# A nanobody against the IS66 accessory protein TnpB

The target was TnpB, an accessory protein of the IS66 family of insertion sequence elements, and the binder was a nanobody. Every structure and binding effect described here was predicted by computation, not measured.

Target sequence: MLINSRQKVYLAVGATDLRRAVDGLAAIVQLDFELSPFEPCLFAFCNRQRNKVKILEWSERGFWLHYFRLDKGRLPWPAEGAEVNPLDITLQDLRWLLEGIPLRPAEQRLIKTPKYAL

Starting nanobody: EVQLVESGGGLVQTGGSLRLSCTASGSILSFGFMGWYRQVPGTQYELVAGIFSTGRIVYEDSVKGRFTISRDNAKNTLYLQMNSLKPEDTGMYYCAGYLYSTGEASWGQGTQVTVSS

This is the structural model for those sequences.
């Protein structure tokens, strides 16, 4: 992995169609997040099944697209909801998330607490 | 779903110790990861300590050497021994368990730890 440990990480909340390649993911960064994909930042995306991650990285002369596939289970990726999208996280947070460590309890509580009691 | 209940929080002076307990309503062996998180009001939650089903343990840098995570599988209980407490350790401490297969987490309601100077 060519990721610098001091780089800022932006995490796309919820599911992303990972059939998108470099240009498709860069378009999400520009159009949906209103950020520059050319910053010295990492942009992390997860599929609906939460077993695949793509990380878009600009390297002065081109893009790297890093691909992680979880062998078994599902990643504790933040779901769509009341969270800010994208989330600004650290590289350590991303490493922990990829190891199966949830980012924070507040989001998980909202998902588990039914607000739609009939 | 497995419910988690924290206990053992309280008021303690700087340099003191507390032991937090997190008792599960079912087997804690079903979790791929269990951990303690804390929040000071108005700040982000942070992982304090965690234990994987494999037995691998992780600690936040600021608590290494002072805090010890452990579990008792027969009692379905996760522990956090907190020694040499500092005012910056003050916060609400939450127990969490994460099921790899479902991608779901169980969280407790929290226990307050207050460290006076």
């Amino acid at each position: 992995m060519l990721i610098n440990s001091r780089q800022k990480v932006y995490l796309a909340v919820g599911a992303t169609d990972l059939r998108r390649a470099v240009d498709g993911l860069a378009a999400i960064v520009q159009l949906d997040f209103e950020l520059s994909p050319f910053e010295p930042c990492l942009f992390a995306f997860c599929n609906r099944q939460r077993n695949k991650v793509k990380i878009l990285e600009w390297s002065e002369r081109g893009f790297w697209l890093h691909y992680f596939r979880l062998d078994k289970g599902r990643l504790p990726w933040p779901a769509e909801g009341a969270e800010v999208n994208p989330l600004d996280i650290t590289l350590q947070d991303l490493r922990w998330l990829l190891e199966g460590i949830p980012l924070r309890p507040a989001e998980q509580r909202l998902i588990k607490t039914p607000k739609y009691a009939l | 779903e497995v419910q988690l209940v924290e206990s053992g929080g309280g008021l303690v002076q700087t340099g003191g110790s507390l032991r937090l307990s997190c008792t599960a309503s079912g087997s804690i062996l079903s979790f791929g990861f269990m951990g303690w998180y804390r929040q000071v009001p108005g700040t982000q939650y942070e992982l304090v300590a965690g234990i994987f089903s494999t037995g691998r343990i992780v600690y936040e840098d600021s608590v290494k050497g002072r805090f010890t995570i452990s579990r008792d599988n027969a009692k379905n209980t996760l522990y956090l021994q907190m020694n040499s407490l500092k005012p910056e350790d003050t916060g609400m401490y939450y127990c969490a368990g994460y099921l790899y297969s479902t991608g779901e987490a169980s969280w407790g309601q929290g226990t307050q730890v207050t460290v006076s100077s």

Residues are numbered sequentially along each chain, not by an antibody scheme.

The starting nanobody lay across neighbouring stretches of the target. Around the target's I101, binder residues F33, L47 and F52 provided hydrophobic packing, while binder R56 formed a salt bridge with target E99. In CDR3, binder Y98 and Y100 hydrogen-bonded to the target backbone around R74, and the backbone of binder T102 and G103 engaged target R50. The framework also took part, with binder Y45 and W107 resting on target R104 and P105.

Each variant was built on the baseline, the best design up to that point, and compared with it.

## CDR3 and the neighbouring loops

With G32->Y and A105->V, the predicted association with the target improved greatly. Neither original residue had made steady contact. Binder V105 now packed on target P76 and P102, whose nonpolar rings suit a branched hydrocarbon side chain, while binder Y32 only grazed target E99 and G100. The pose shifted, and binder Y100 gained contacts with target K72 and G73. The valine is the more obvious explanation, but it was not tested alone. Both substitutions entered the baseline.

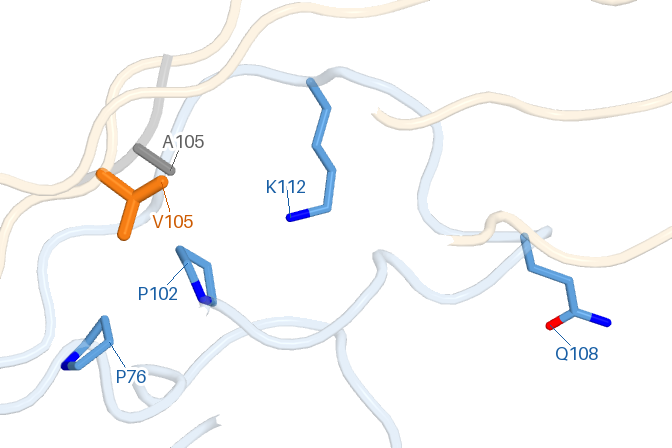
A105->V beside target P76, P102, Q108 and K112, with the old side chain gray, the new one orange and target residues blue. The close-ups each come from a single predicted structure, whose polar contacts are dashed; only those that persist from model to model count as bonds in the text.

Introduced together, S101->G and G103->I were a major setback for predicted binding. Binder position 101 lost its light touch on target G73 and R74. In a different pose, binder I103 packed on target A82, and the glycine's backbone hydrogen bond to target R50 was gone. Glycine can adopt backbone angles that isoleucine cannot, so the loop may have been reshaped.

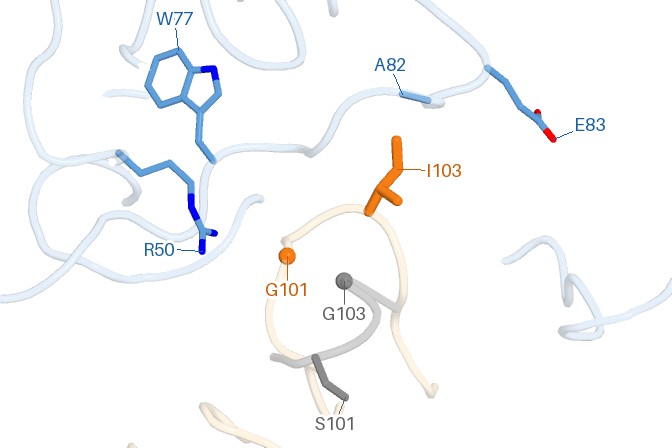
G103->I and S101->G near target R50, W77, A82 and E83, with the old binder laid onto the new pose.

When F52->V and G103->E were introduced, the modelled complex was much weaker. Binder E103 formed salt bridges with target R50 and R74, but the smaller V52 kept only target I101 and no longer reached E99. As the pose shifted, binder Y98 came off target G100 and P102. The new charge pairing apparently could not make up for the disruption.

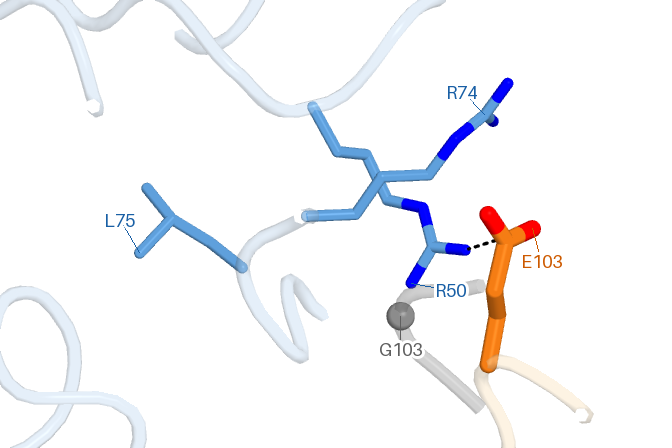
G103->E with target R50, R74 and L75.

According to the prediction, the variant with F33->W and Y100->D bound about as well as the baseline. Binder W33 covered target I101 and P102 as phenylalanine had. Binder D100 gave up the tyrosine's contacts with target L70, K72 and G73 but kept the main-chain hydrogen bond with target R74, suggesting that this bond mattered more than the ring. Neither substitution was kept.

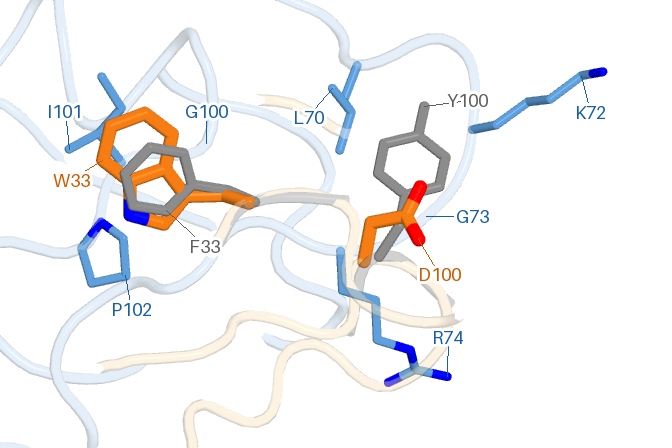
Y100->D and F33->W with target L70, K72, G73, R74, G100, I101 and P102.

## The patch around target E99 and I101, and the CDR3 tip

In the variant with F52->Y and S101->D, the predicted interaction was greatly weakened. No reliable pose emerged, so there were no new contacts to interpret. Binder F52 had packed on target E99 and I101, where an added hydroxyl might fit poorly, but the new charge at binder position 101 could also have contributed.

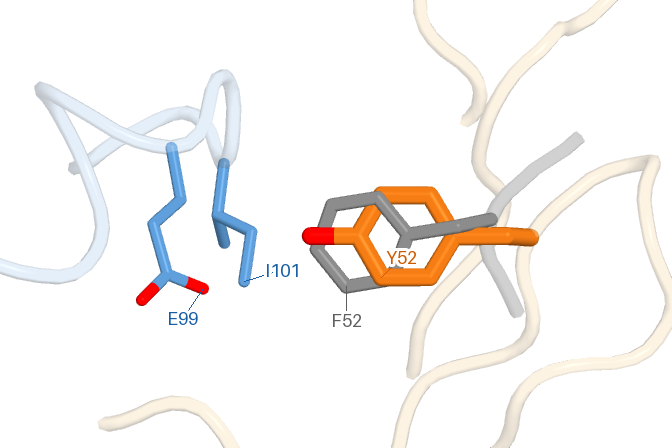
F52->Y with target E99 and I101.

With F52->W and Y100->N, the computed association deteriorated sharply. Again the binder could not be placed with confidence. Tryptophan may have been too bulky for the site of binder F52, although the loss of the tyrosine beside target K72 cannot be separated from it.

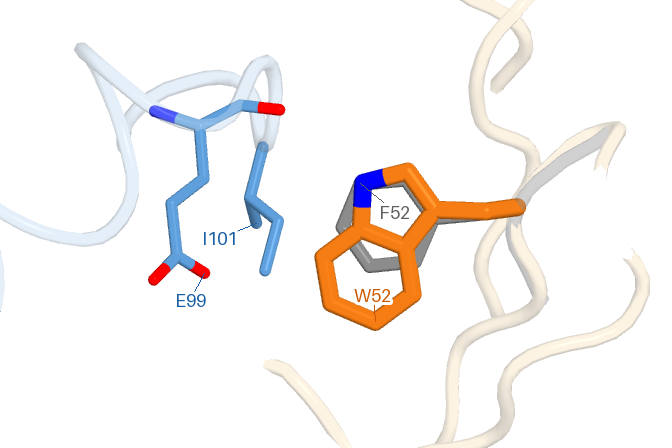
F52->W with target E99 and I101, the variant laid onto the earlier design's pose.

The pair F33->Y and G103->R was a severe setback for predicted binding. This model also lacked a dependable pose. An arginine at binder position 103 would bring positive charge near target R50 and R74, and the tyrosine would add a polar group near target I101 and P102. Either might be unfavorable.

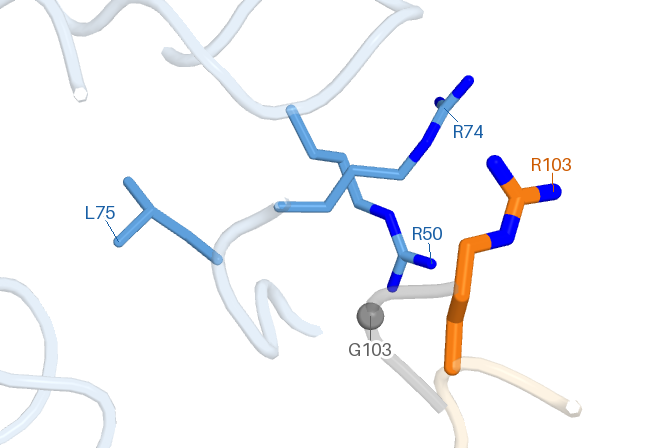
G103->R with target R50, R74 and L75.

When Y100->N and T102->S were introduced, the complex was predicted to be weaker. Neither new residue held a steady contact, so their backbone bonds to target R74 and R50 disappeared. The pose shifted, and binder Y37 lost its hydrogen bond to target P102, though new ones formed elsewhere. Even conservative changes may affect how a loop presents its backbone.

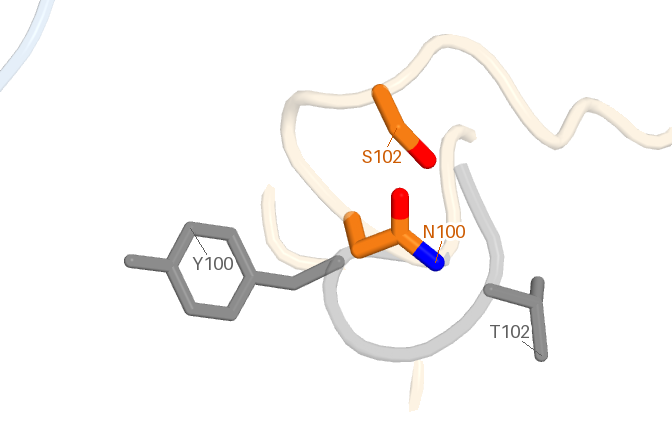
Y100->N and T102->S, with the old binder laid onto the new pose and no target residue close enough to draw.

The variant with F52->N and T102->Q was predicted to bind far worse than the baseline. The small, polar N52 of the binder left target E99 and I101, and binder Q102 merely brushed target R50. Binder Y100 also lost its main-chain bond with target R74. New contacts from binder Y32 evidently did not compensate for losses in both regions.

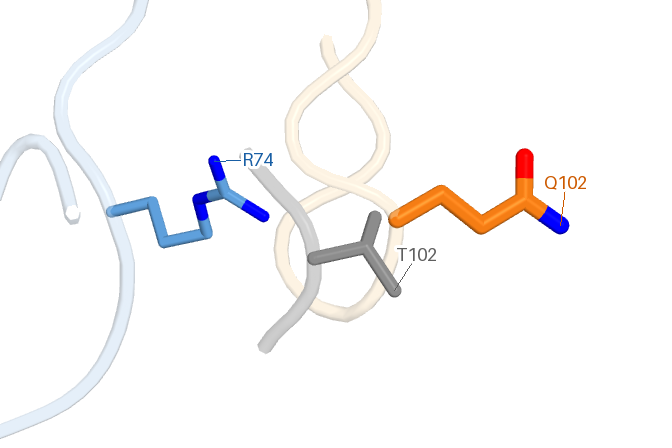
T102->Q with target R74.

In the variant with F33->W and R56->K, the modelled interaction was much weakened. Binder W33 still packed on target I101 and P102, but K56 scarcely reached target E99, and the salt bridge was lost. Since W33 had been tolerated alongside Y100->D, the lysine is the likelier cause. It keeps the charge but lacks arginine's reach and its broad, hydrogen-bonding guanidinium group.

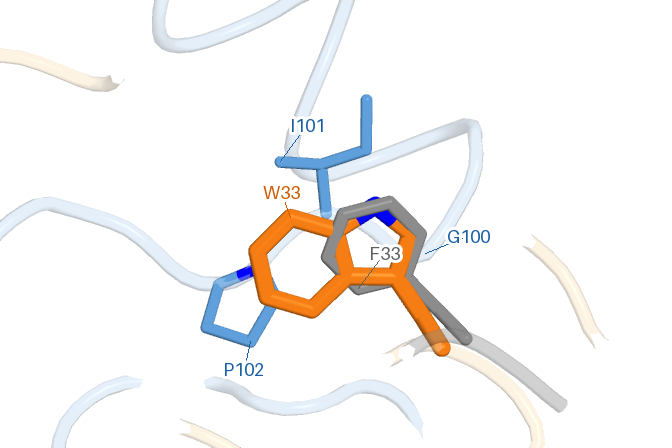
F33->W with target G100, I101 and P102.

With R56->G and S101->L, the predicted association fell off steeply. Binder L101 gained packing on target R74 and P76, while glycine abolished the salt bridge to target E99. The pose shifted, and binder Y100 lost its bond to the backbone of target K72. The result again suggested a need for binder R56.

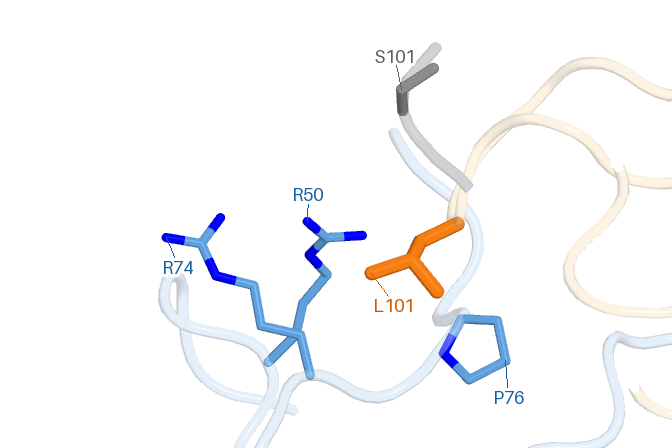
S101->L with target R50, R74 and P76, the old binder laid onto the new pose.

## CDR3 along the target loop from L70 to P76

Introduced into the baseline, L99->R and Y100->R were an improvement for predicted binding. Binder position 99 made no steady contact before or after. Binder R100 kept the hydrogen bonds to the backbone of target K72 and R74 but lost the tyrosine's packing. The contacts do not explain the gain, and neither arginine can be credited alone. Both were carried forward into a new baseline.

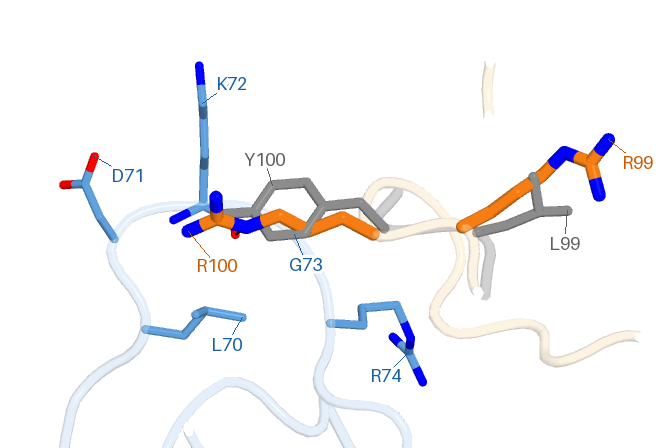
Y100->R and L99->R with target L70, D71, K72, G73 and R74.

When R100->L and V105->I were introduced, the computed complex was about as tight as before. Binder L100 traded the bond to target K72 for packing on G73 and retained the main-chain bond with R74. Binder I105 sat on target P76 and P102 as valine had, suggesting that either branched side chain suits these prolines. The baseline stayed unchanged.

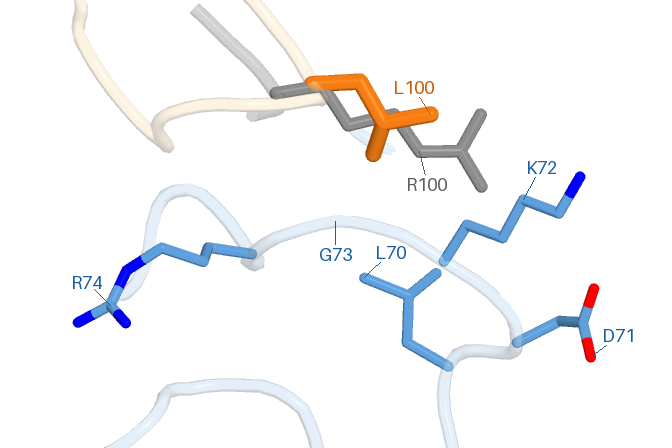
R100->L with target L70, D71, K72, G73 and R74.

According to the prediction, the variant with S101->A and T102->V bound much worse than the baseline. Binder position 101 remained marginal. Binder T102 had bonded through its backbone to target R50 and R74, whereas V102 only skimmed R74 in a shifted pose. Valine mimics threonine's shape without its hydroxyl. Because serine had also fared poorly, the loop may need both the branch and the hydroxyl, although neither replacement was tested alone.

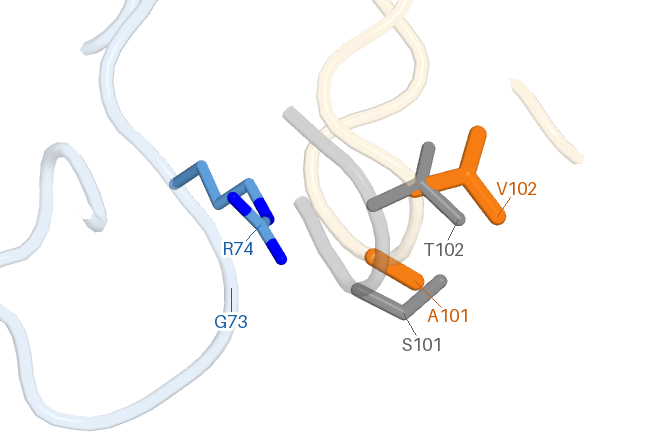
T102->V and S101->A with target G73 and R74.

In the variant with V58->I and S101->E, the predicted interaction was essentially preserved. Binder I58 packed on target I101, which valine had only grazed. Binder E101 stayed at the edge of target G73 and R74 without forming a salt bridge, and binder R100 lost its bond to target K72. Small gains and losses may have cancelled, and the pair was not retained.

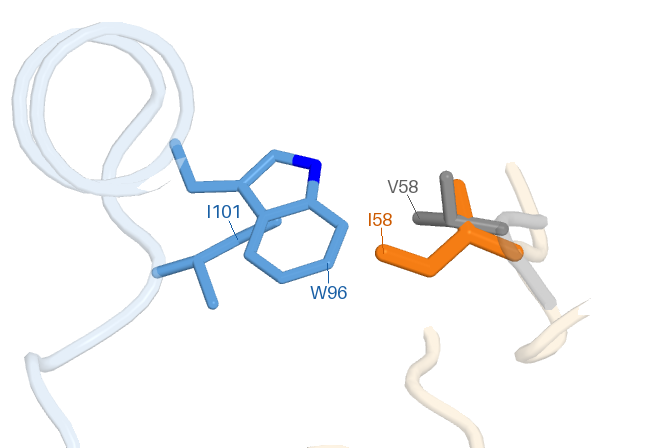
V58->I with target W96 and I101.

With Y98->G and R100->F, the modelled association deteriorated greatly. Binder Y98 had linked the target's two stretches, hydrogen-bonding to the backbone of R74 while packing on L75, P76, G100 and P102. Glycine kept none of this. Binder F100 packed on target K72 and G73 and kept the main-chain bond with R74, so the missing tyrosine is the more plausible cause.

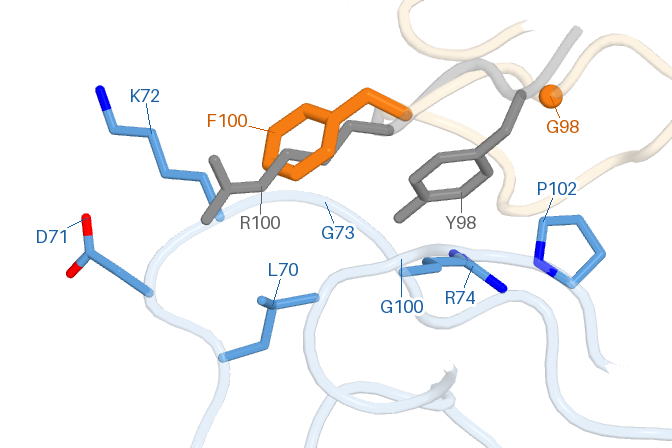
R100->F and Y98->G with target L70, D71, K72, G73, R74, G100 and P102.

Together, F33->L and R100->K were a large setback for predicted binding. Binder L33 still touched target I101 but no longer covered P102, and the pose shifted. Binder K100 exchanged the hydrogen bond to target K72 for packing on L70 and K72, keeping the main-chain bond with R74. An aromatic face at binder position 33 may be needed against the proline, though the lysine could share responsibility.

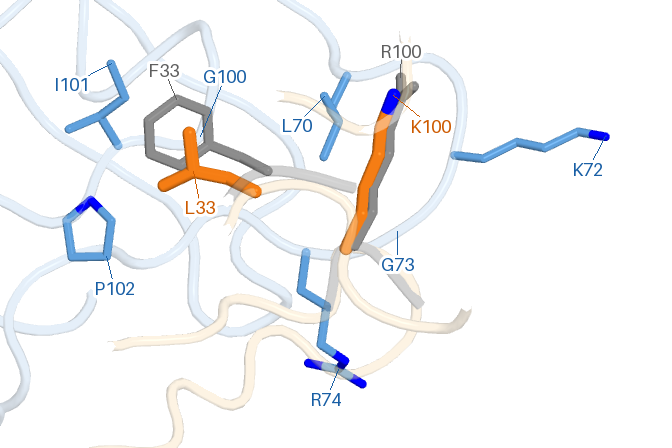
R100->K and F33->L with target L70, K72, G73, R74, G100, I101 and P102.

When Y98->R and G103->E were introduced, the predicted complex was far weaker. Binder R98 retained much of the tyrosine's packing and bonded to the backbone of target R74 and G100, while binder E103 also engaged R74. However, binder R100 lost its bonds to target K72 and R74, and binder T102 and position 103 lost theirs to target R50. The new side-chain contacts seem to have come at the expense of the loop's backbone network.

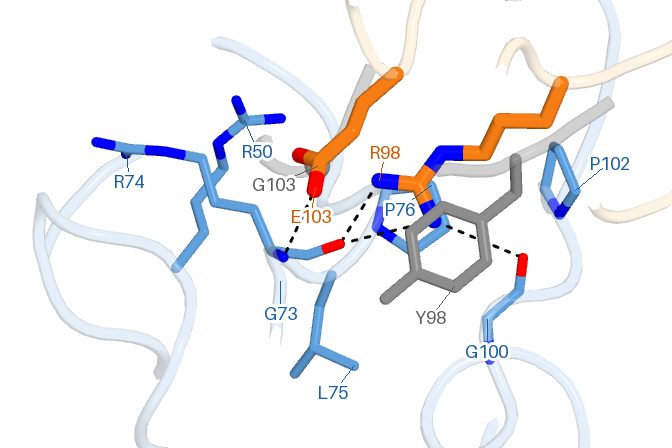
Y98->R and G103->E with target R50, G73, R74, L75, P76, G100 and P102.

## What the target wants from a binder

The best design carried G32->Y, L99->R, Y100->R and A105->V. It was predicted to bind far better than the starting nanobody, with a confidently modelled interface.

Its sequence: EVQLVESGGGLVQTGGSLRLSCTASGSILSFYFMGWYRQVPGTQYELVAGIFSTGRIVYEDSVKGRFTISRDNAKNTLYLQMNSLKPEDTGMYYCAGYRRSTGEVSWGQGTQVTVSS

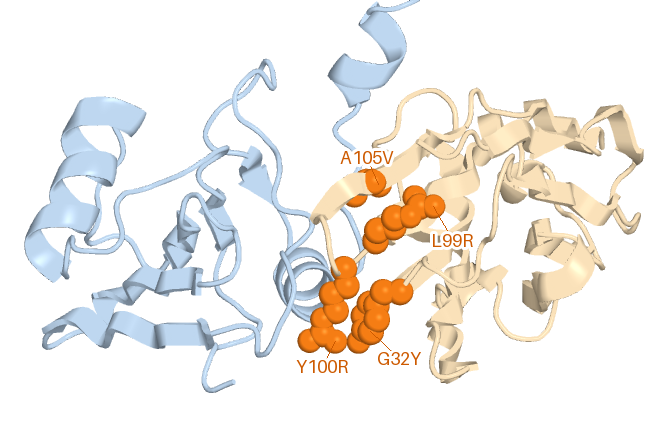
The final complex, with the target pale blue, the binder pale orange and side chains that differ from the start shown as orange spheres.

Because substitutions always came in pairs, preferences at single positions remain inferences. The predictions favor nonpolar cover over target P76, I101 and P102. On the binder, this meant phenylalanine or possibly tryptophan at 33, phenylalanine at 52, tyrosine at 98, and valine or isoleucine at 105. They also favor arginine at binder position 56, paired with target E99. Binder framework residues Y37, Y45, L47, Y94 and W107 completed the interface around target W96, I101, P102 and R104.

Along target R50 and R74, the predictions favor intact backbone hydrogen bonds, with threonine at binder position 102 and glycine at 103. Binder position 100 accepted varied side chains, but every variant that held or improved kept its main-chain bond with target R74. The changes to avoid are replacing binder F52, R56, Y98, T102 or G103, or removing the aromatic ring at 33. Every variant that did so was predicted to bind worse, even when it gained new packing or a salt bridge.